Minibinder variants against Strongyloides major sperm protein

An arginine stands out on one strand of the major sperm protein from Strongyloides, a long, charged side chain among leucines and isoleucines. This surface is the site for a 65-residue minibinder. All structures here are computed, and each mutation's effect is inferred from the predicted interface rather than measured.

Target sequence: MENFLLKLKPFDMISFPKPIPGNITSESRLLIKNNGHERVAVKIKCTNNKMFKISPVYSTADVGEARLIRLIFITEHDVPMDGKHHFSIHVVPSPESETVCEAFTSERGKNPLIIRIPIFFEKELNRNNTEDKITYLYNEL

Starting binder sequence: MNIYIFPIKSKNKELYNKAISILESLEKEGLFRLIPFDDKFFKALFDHVKAGGTFEEFKKSYLGI

Co-folded model of the target and the binder:
């Protein structure tokens, strides 16, 4: 049975800021926390690995640990406006005695928890939206 | 399995960048395990950066170290 709790609403998105002319990347951050009862291995995938980079792609988290993930859009590509892009977060139980690769090639790796989060590109931010409560809305159970 | 996922966002880019910088510093020092990443934590973080506080000041005020 798949049991996961999103800290934010189920339909939340990865939001990339509008690329700044001259910059080669646009970045977003994702925090992942293991509130379960066992150590996990994490693998993050995207729909297009030419447009998007992930750092790190693989990680582990003991019970109570959190990881800050860099999500990167390569600005030489046109901003995709078709709404068809997402990140997929794959999670499997992983005892400390094994590597992440071993976890994902194991029998457990054949049926990972998969969480898909769609990607949104900010347009102009309507320059009148310069202050906001980014933090209060992201942390409800 | 209970995994929390937080896409971090802000419409205020300056506050966002400062908050991310503090989060990166907390991670680099191995302090994430001391942080609940709940609403109270994030409120404290953004209030601190809005007040112009430094990472070392946040470490002392929030973690007592």
């Amino acid at each position: 049975m798949e049991n996961f709790l999103l800290k934010l609403k189920p339909f939340d998105m990865i939001s990339f800021p509008k690329p700044i002319p001259g910059n080669i990347t646009s970045e977003s951050r994702l925090l992942i926390k293991n509130n379960g009862h066992e150590r996990v291995a994490v693998k993050i995938k995207c729909t297009n690995n030419k447009m998007f980079k992930i750092s790190p792609v693989y990680s582990t988290a003991d019970v109570g640990e959190a990881r800050l993930i860099r999500l990167i859009f390569i600005t030489e590509h046109d901003v995709p406006m078709d709404g068809k892009h997402h990140f997929s977060i794959h999670v499997v139980p992983s005892p400390e005695s094994e590597t992440v690769c071993e976890a994902f090639t194991s029998e457990r790796g054949k049926n990972p928890l998969i969480i898909r989060i769609p990607i949104f590109f900010e347009k102009e931010l309507n320059r009148n939206n310069t202050e906001d409560k980014i933090t209060y809305l992201y942390n409800e159970l | 399995m209970n995994i929390y996922i937080f896409p971090i966002k802000s419409k205020n880019k300056e506050l966002y960048n400062k908050a991310i910088s503090i989060l990166e510093s907390l991670e680099k020092e191995g302090l994430f395990r001391l942080i609940p990443f709940d609403d109270k934590f994030f409120k404290a973080l953004f209030d601190h950066v809005k007040a112009g506080g430094t990472f070392e000041e946040f470490k002392k005020s929030y973690l007592g170290i």

In the starting model, the binder's strand pairs with the target backbone from Arg29, the arginine in question, to Gly36. Each variant is one binder mutation made on the running best, initially this starting design.

1. Glu27→Tyr is predicted to make a worse binder. In the first helix, Glu27 only grazes target Arg67 and Leu68, and the tyrosine does little more, also brushing Ala66. Binder Asp39 and Lys50 gain contacts elsewhere, so the contacts do not explain the decline. Glu27 stays.

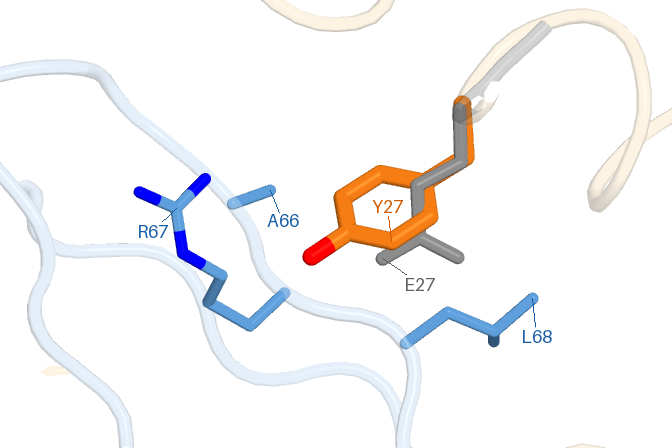
Glu27→Tyr beside target Ala66, Arg67 and Leu68, with the old side chain gray, the new one orange and target residues blue. Dashes in these pictures mark polar contacts in a single prediction; the discussion ignores those that don't recur across predictions.

2. Upon Phe46→Ser, the complex is predicted to form far less readily. Phe46, in the second helix, rests against target Ile134; with serine, the model cannot place the binder reliably. A side chain this small may leave the region unsupported, but no new contacts can be read. The mutation is dropped.

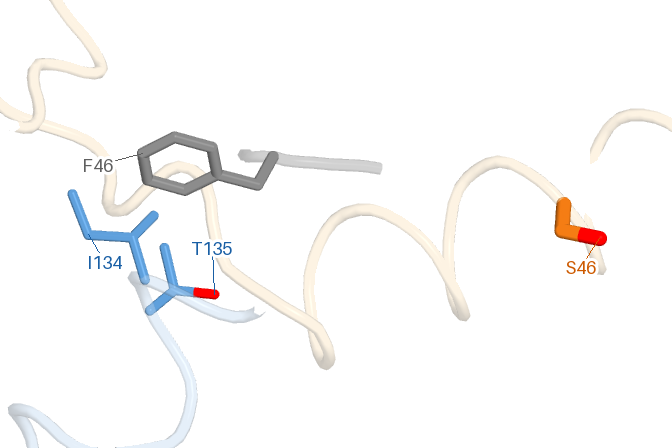
Phe46→Ser near target Ile134 and Thr135, with the variant laid onto the earlier pose.

3. Benchmarked against the running best, the Lys9→Arg variant ranks higher for predicted binding. Lys9, on the strand, forms a salt bridge with target Asp12 and leans on Ser15; arginine keeps only the Ser15 contact. The pose shifts, and binder Pro36 loses its backbone hydrogen bond to target Lys33 while Phe46 leaves target Ile134. These losses do not account for a gain, which may come from the new pose. Arg9 is carried forward.

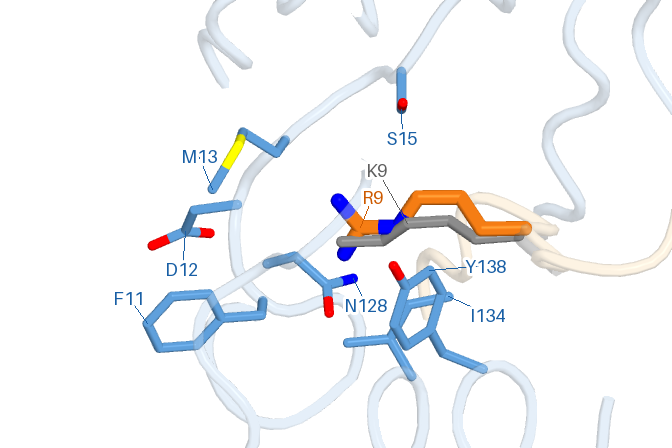
Lys9→Arg with nearby target residues, including Phe11, Asp12, Met13 and Ser15.

4. Following Ile35→Ala, the modelled complex is about equally stable. This loop residue hydrogen-bonds to target Lys33 through its backbone, which alanine does too, so the side chain seems to matter little. The pose shifts, bringing binder Ile5 onto target Ile117 and binder Lys11 onto target Asp132, without net benefit. Ile35 stays.

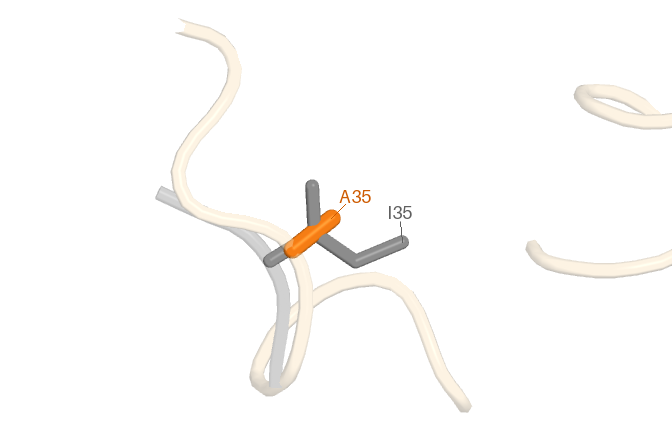
Ile35→Ala, with no target residue close enough to be drawn.

5. The Leu15→Met variant is essentially no different from the running best in predicted binding. Neither side chain holds a steady target contact from this spot in the first helix, although the pose moves. Exchanging similar hydrophobic residues is plausibly easy to absorb here. Leu15 stays.

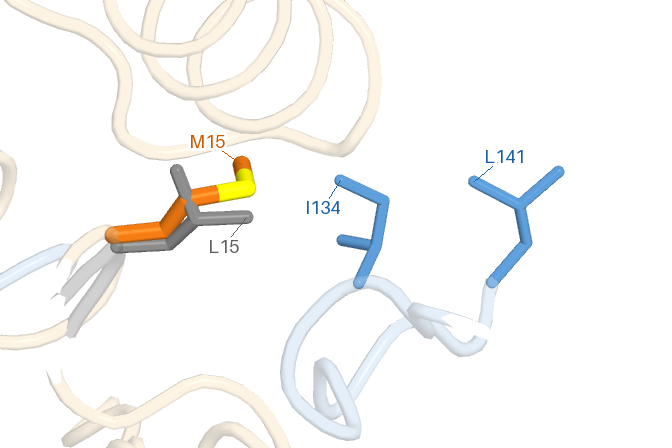
Leu15→Met with target Ile134 and Leu141.

6. Note on Phe46→Glu: predicted binding goes up. In the current pose Phe46 has no lasting target contact, whereas glutamate lightly touches target Asp132, Lys133 and Ile134. Binder Ile5 also gains contact with target Ile117. Glutamate reaches farther than serine, favors a helix and could be drawn toward Lys133, though serine was tried before the pose shifted and the comparison is loose. Glu46 joins Arg9 in the running best.

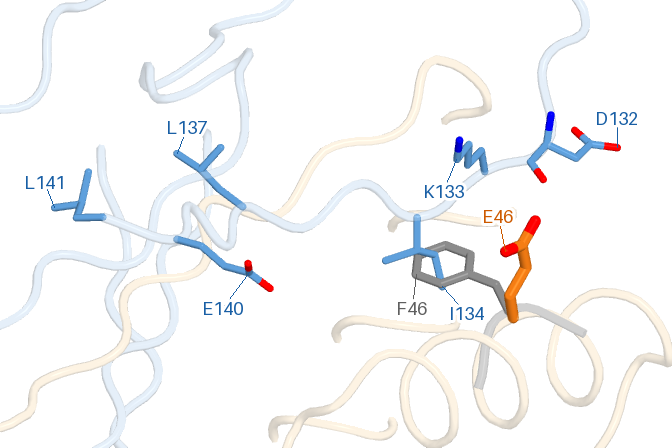
Phe46→Glu with nearby target residues, including Asp132, Lys133 and Ile134.

7. Arg33→Ala probably gives a worse binder, according to the prediction. From its loop, Arg33 forms salt bridges with target Asp62 and Glu65, and alanine holds no steady contact. Binder Tyr4 gains contacts with target Glu140, and binder Pro36 regains its bond to target Lys33, but these apparently cannot replace the charge pairing. Arg33 stays.

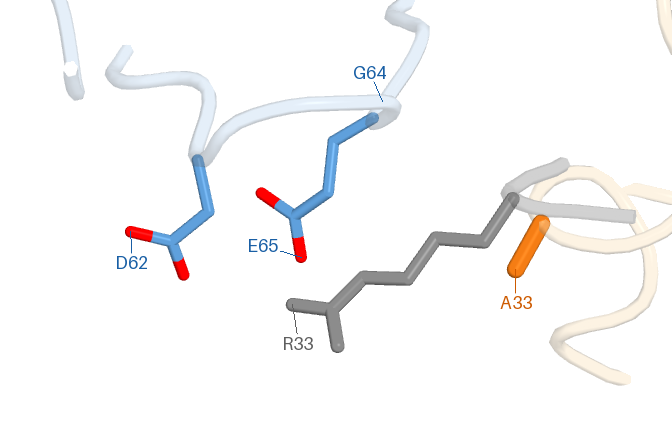
Arg33→Ala facing target Asp62, Gly64 and Glu65.

8. Upon Glu24→Gln, the complex is expected to form much less readily. Glu24, in the first helix, makes a salt bridge with target Arg29, while glutamine merely skims Arg29 and Leu68. Binder Met1 also slips off target Val92. The side chains are nearly the same size, which points to the negative charge as the important feature. Glu24 stays.

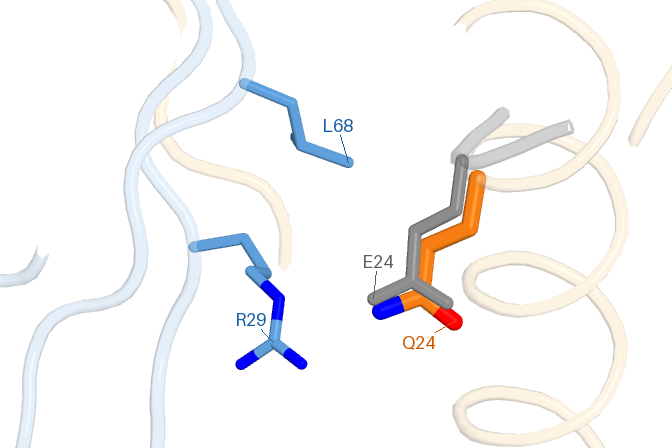
Glu24→Gln beside target Arg29 and Leu68.

9. Against the running best, the Phe6→Gln variant ranks lower for predicted binding. Phe6, on the strand, lies against target Leu31, Tyr136 and Tyr138. Glutamine keeps the backbone bond to Leu31, touches Leu31, Tyr136 and Leu137, and hydrogen-bonds to the backbone of Thr135, Tyr136 and Leu137, but gives up Tyr138. Elsewhere, binder Tyr4 meets target Lys33 and binder Ile5 leaves target Ile117. An aromatic ring seems to suit this patch better than added polar bonds. Phe6 stays.

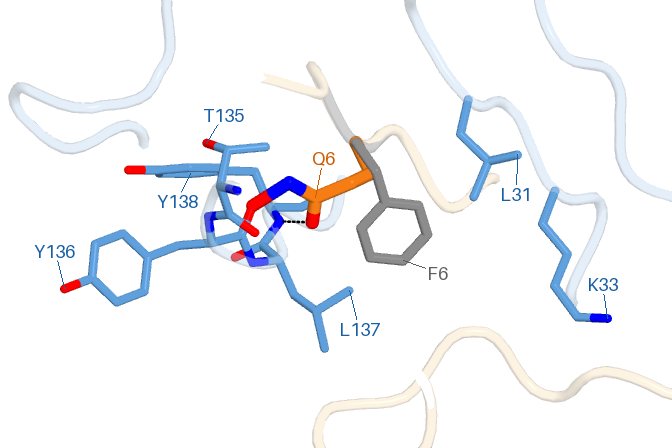
Phe6→Gln among target residues including Leu31, Thr135, Tyr136, Leu137 and Tyr138.

10. Following Ile20→Met, the complex is predicted to be less stable. Both side chains reach from the first helix to target Arg29. However, binder Ile8 loses its contact with Arg29 and binder Ile35 its bond to target Lys33, while binder Ile3 picks up target Leu6. Branched isoleucine may brace the region better than flexible methionine. Ile20 stays.

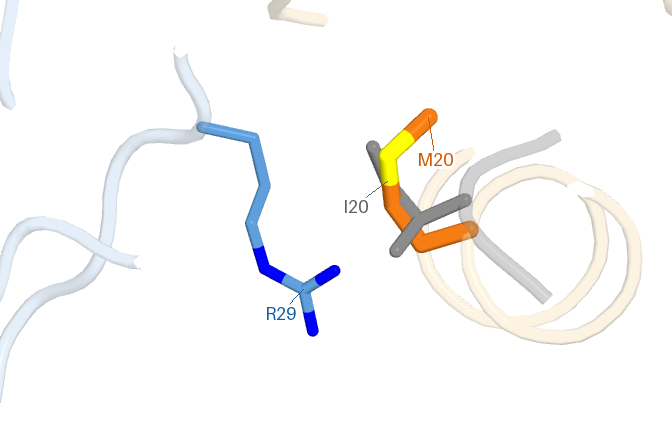
Ile20→Met against target Arg29.

11. The Phe6→Tyr variant is predicted to bind about as well as the running best. Tyrosine keeps the backbone bond to target Leu31 and the packing against Leu31 and Tyr138, losing Tyr136. Together with the glutamine variant, this suggests that the ring matters and a hydroxyl is tolerated. Phe6 stays.

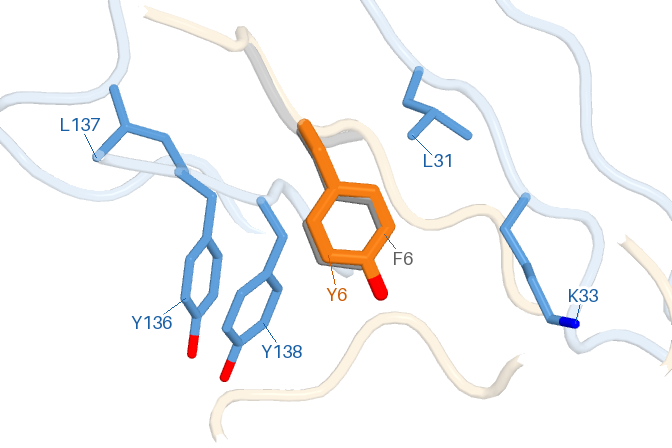
Phe6→Tyr among target Leu31, Lys33, Tyr136, Leu137 and Tyr138.

12. Note on Pro7→Val: computed binding goes up. Pro7, on the strand, sits against target Ile14, Leu30 and Leu137; valine instead touches Phe11 and makes a backbone hydrogen bond with Leu137. Binder Ile5 now pairs with the backbone of target Asn139, and binder Tyr4 and Ser10 meet target Glu140 and Ile134, respectively. The binder gives up Tyr4's hydrogen bond to target Asn35, Ile5's contact with target Ile117 and Ile8's backbone bond to target Arg29. Valine favors strands and has the backbone NH that proline lacks, which likely helps it pair with the target's C-terminal segment. Val7 is carried forward.

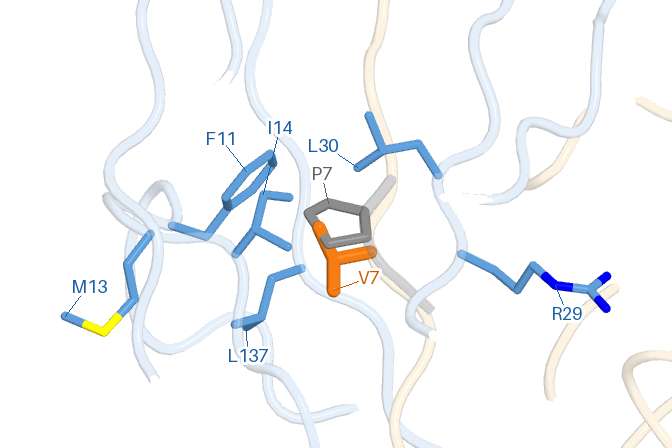
Pro7→Val with nearby target residues, including Phe11, Ile14, Leu30 and Leu137.

13. Arg33→Lys is predicted to make a far worse binder. Arginine bridges target Asp62 and Glu65, and lysine leaves the model without a dependable pose. Since alanine also fared worse, the acidic pair may need arginine's reach and broad guanidinium group, though that does not explain why lysine costs so much. Arg33 stays.

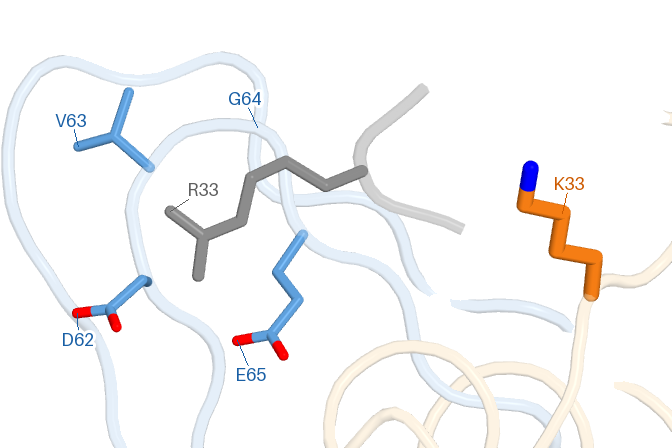
Arg33→Lys near target Asp62, Val63, Gly64 and Glu65, with the variant laid onto the earlier pose.

14. Upon Glu24→Lys, the modelled complex forms far less readily. Glu24 pairs with target Arg29 and rests on Leu68; the lysine variant has no trustworthy placement. Like glutamine, lysine removes the negative charge, and it would probably repel Arg29 as well. Glu24 stays.

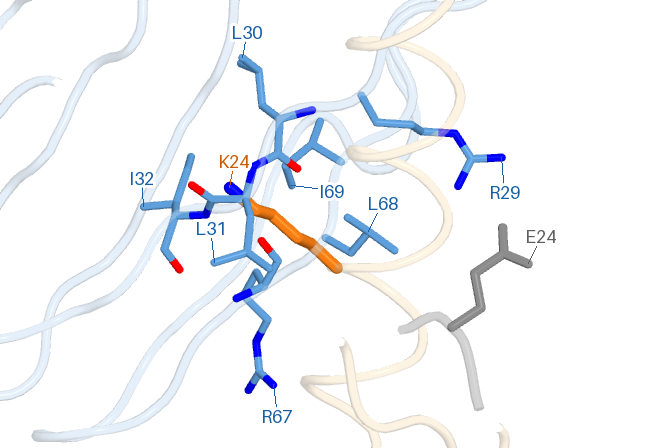
Glu24→Lys near target residues including Arg29, Arg67 and Leu68, with the variant laid onto the earlier pose.

15. Benchmarked against the running best, the Asn2→His variant ranks far lower for predicted binding. Asn2, at the start of the strand, bonds backbone to backbone with target Asn35 and Gly36 and packs against Asn35. With histidine the pose becomes uncertain. The bulkier ring might disturb this end of the pairing, but no contacts confirm it. Asn2 stays.

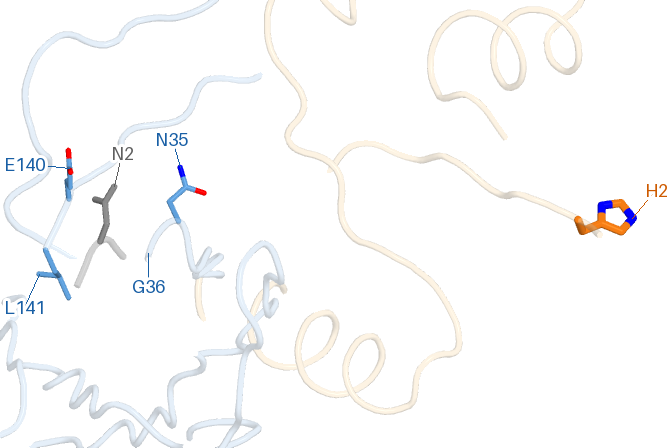
Asn2→His near target Asn35, Gly36, Glu140 and Leu141, with the variant laid onto the earlier pose.

16. Following Glu14→Lys, the complex is computed to be much less stable. Glu14, in the first helix, has no steady target contact, yet the lysine variant cannot be placed with confidence. The contacts offer no explanation; the charge reversal may affect the binder's own helix or longer-range attraction. Glu14 stays.

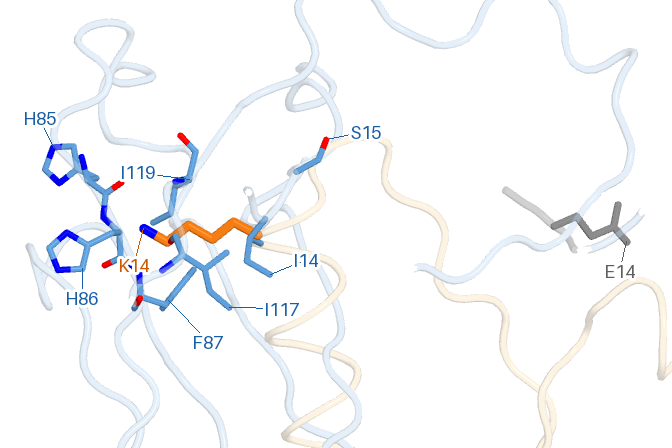
Glu14→Lys near target residues including Ile14, Ser15, His85 and His86, with the variant laid onto the earlier pose.

17. The Asp38→Lys variant is predicted to be a much weaker binder than the running best. Asp38, in a loop, only brushes target Tyr136, and lysine keeps no steady contact. The pose shifts, separating binder Met1 from target Leu113, binder Arg33 from target Asp62, and binder Ile35 from target Lys33. The effect looks indirect, perhaps through the loop's shape. Asp38 stays.

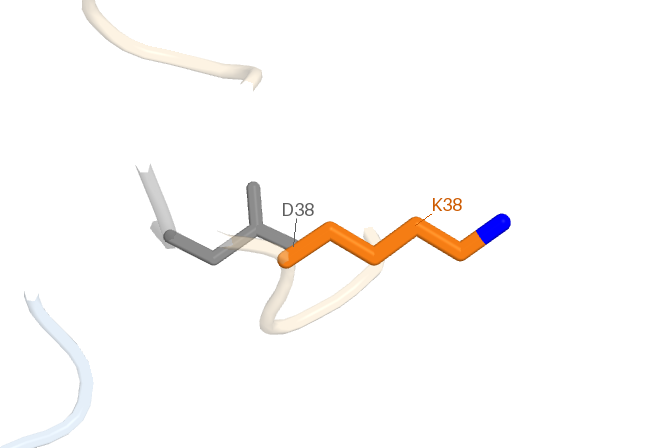
Asp38→Lys, with the old binder laid onto the new pose and no target residue close enough to be drawn.

The overall best is variant 12, which carries Pro7→Val, Lys9→Arg and Phe46→Glu. It is predicted to bind far better than the starting design, with a confidently modelled interface.

Final binder sequence: MNIYIFVIRSKNKELYNKAISILESLEKEGLFRLIPFDDKFFKALEDHVKAGGTFEEFKKSYLGI

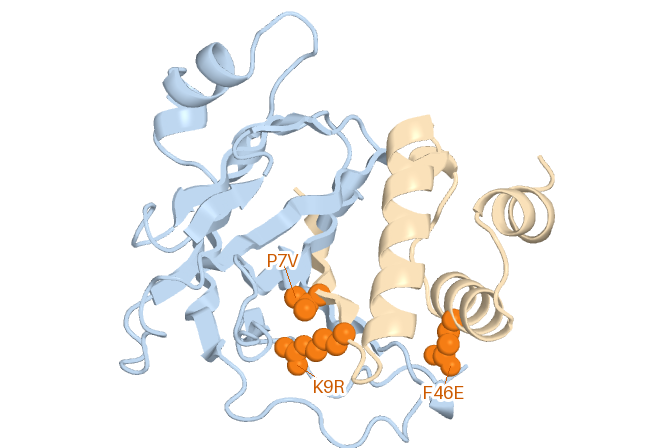
The final complex, with the target pale blue, the binder pale orange and the side chains that differ from the start as orange spheres.

For this target, the predictions favor a binder strand that pairs on both edges: positions 2, 4 and 6 with the target's Leu31 to Gly36 stretch, and positions 3, 5, 7 and 9 with Thr135 to Leu141. Along it, they favor asparagine over histidine at 2, an aromatic ring at 6, valine over proline at 7 and arginine over lysine at 9. Binder Met1, Ile3 and Ile5, never varied, supply hydrophobic packing.

Around the strand, the models favor Glu24 and Ile20 against target Arg29, Arg33 against target Asp62 and Glu65, and Glu46 beside target Lys133 and Ile134. They disfavor losing the negative charge at 24, even a conservative replacement at 33, glutamine at 6, methionine at 20, tyrosine at 27 and serine at 46. They also disfavor lysine at 14 or 38, although the original residues there make little or no contact with the target.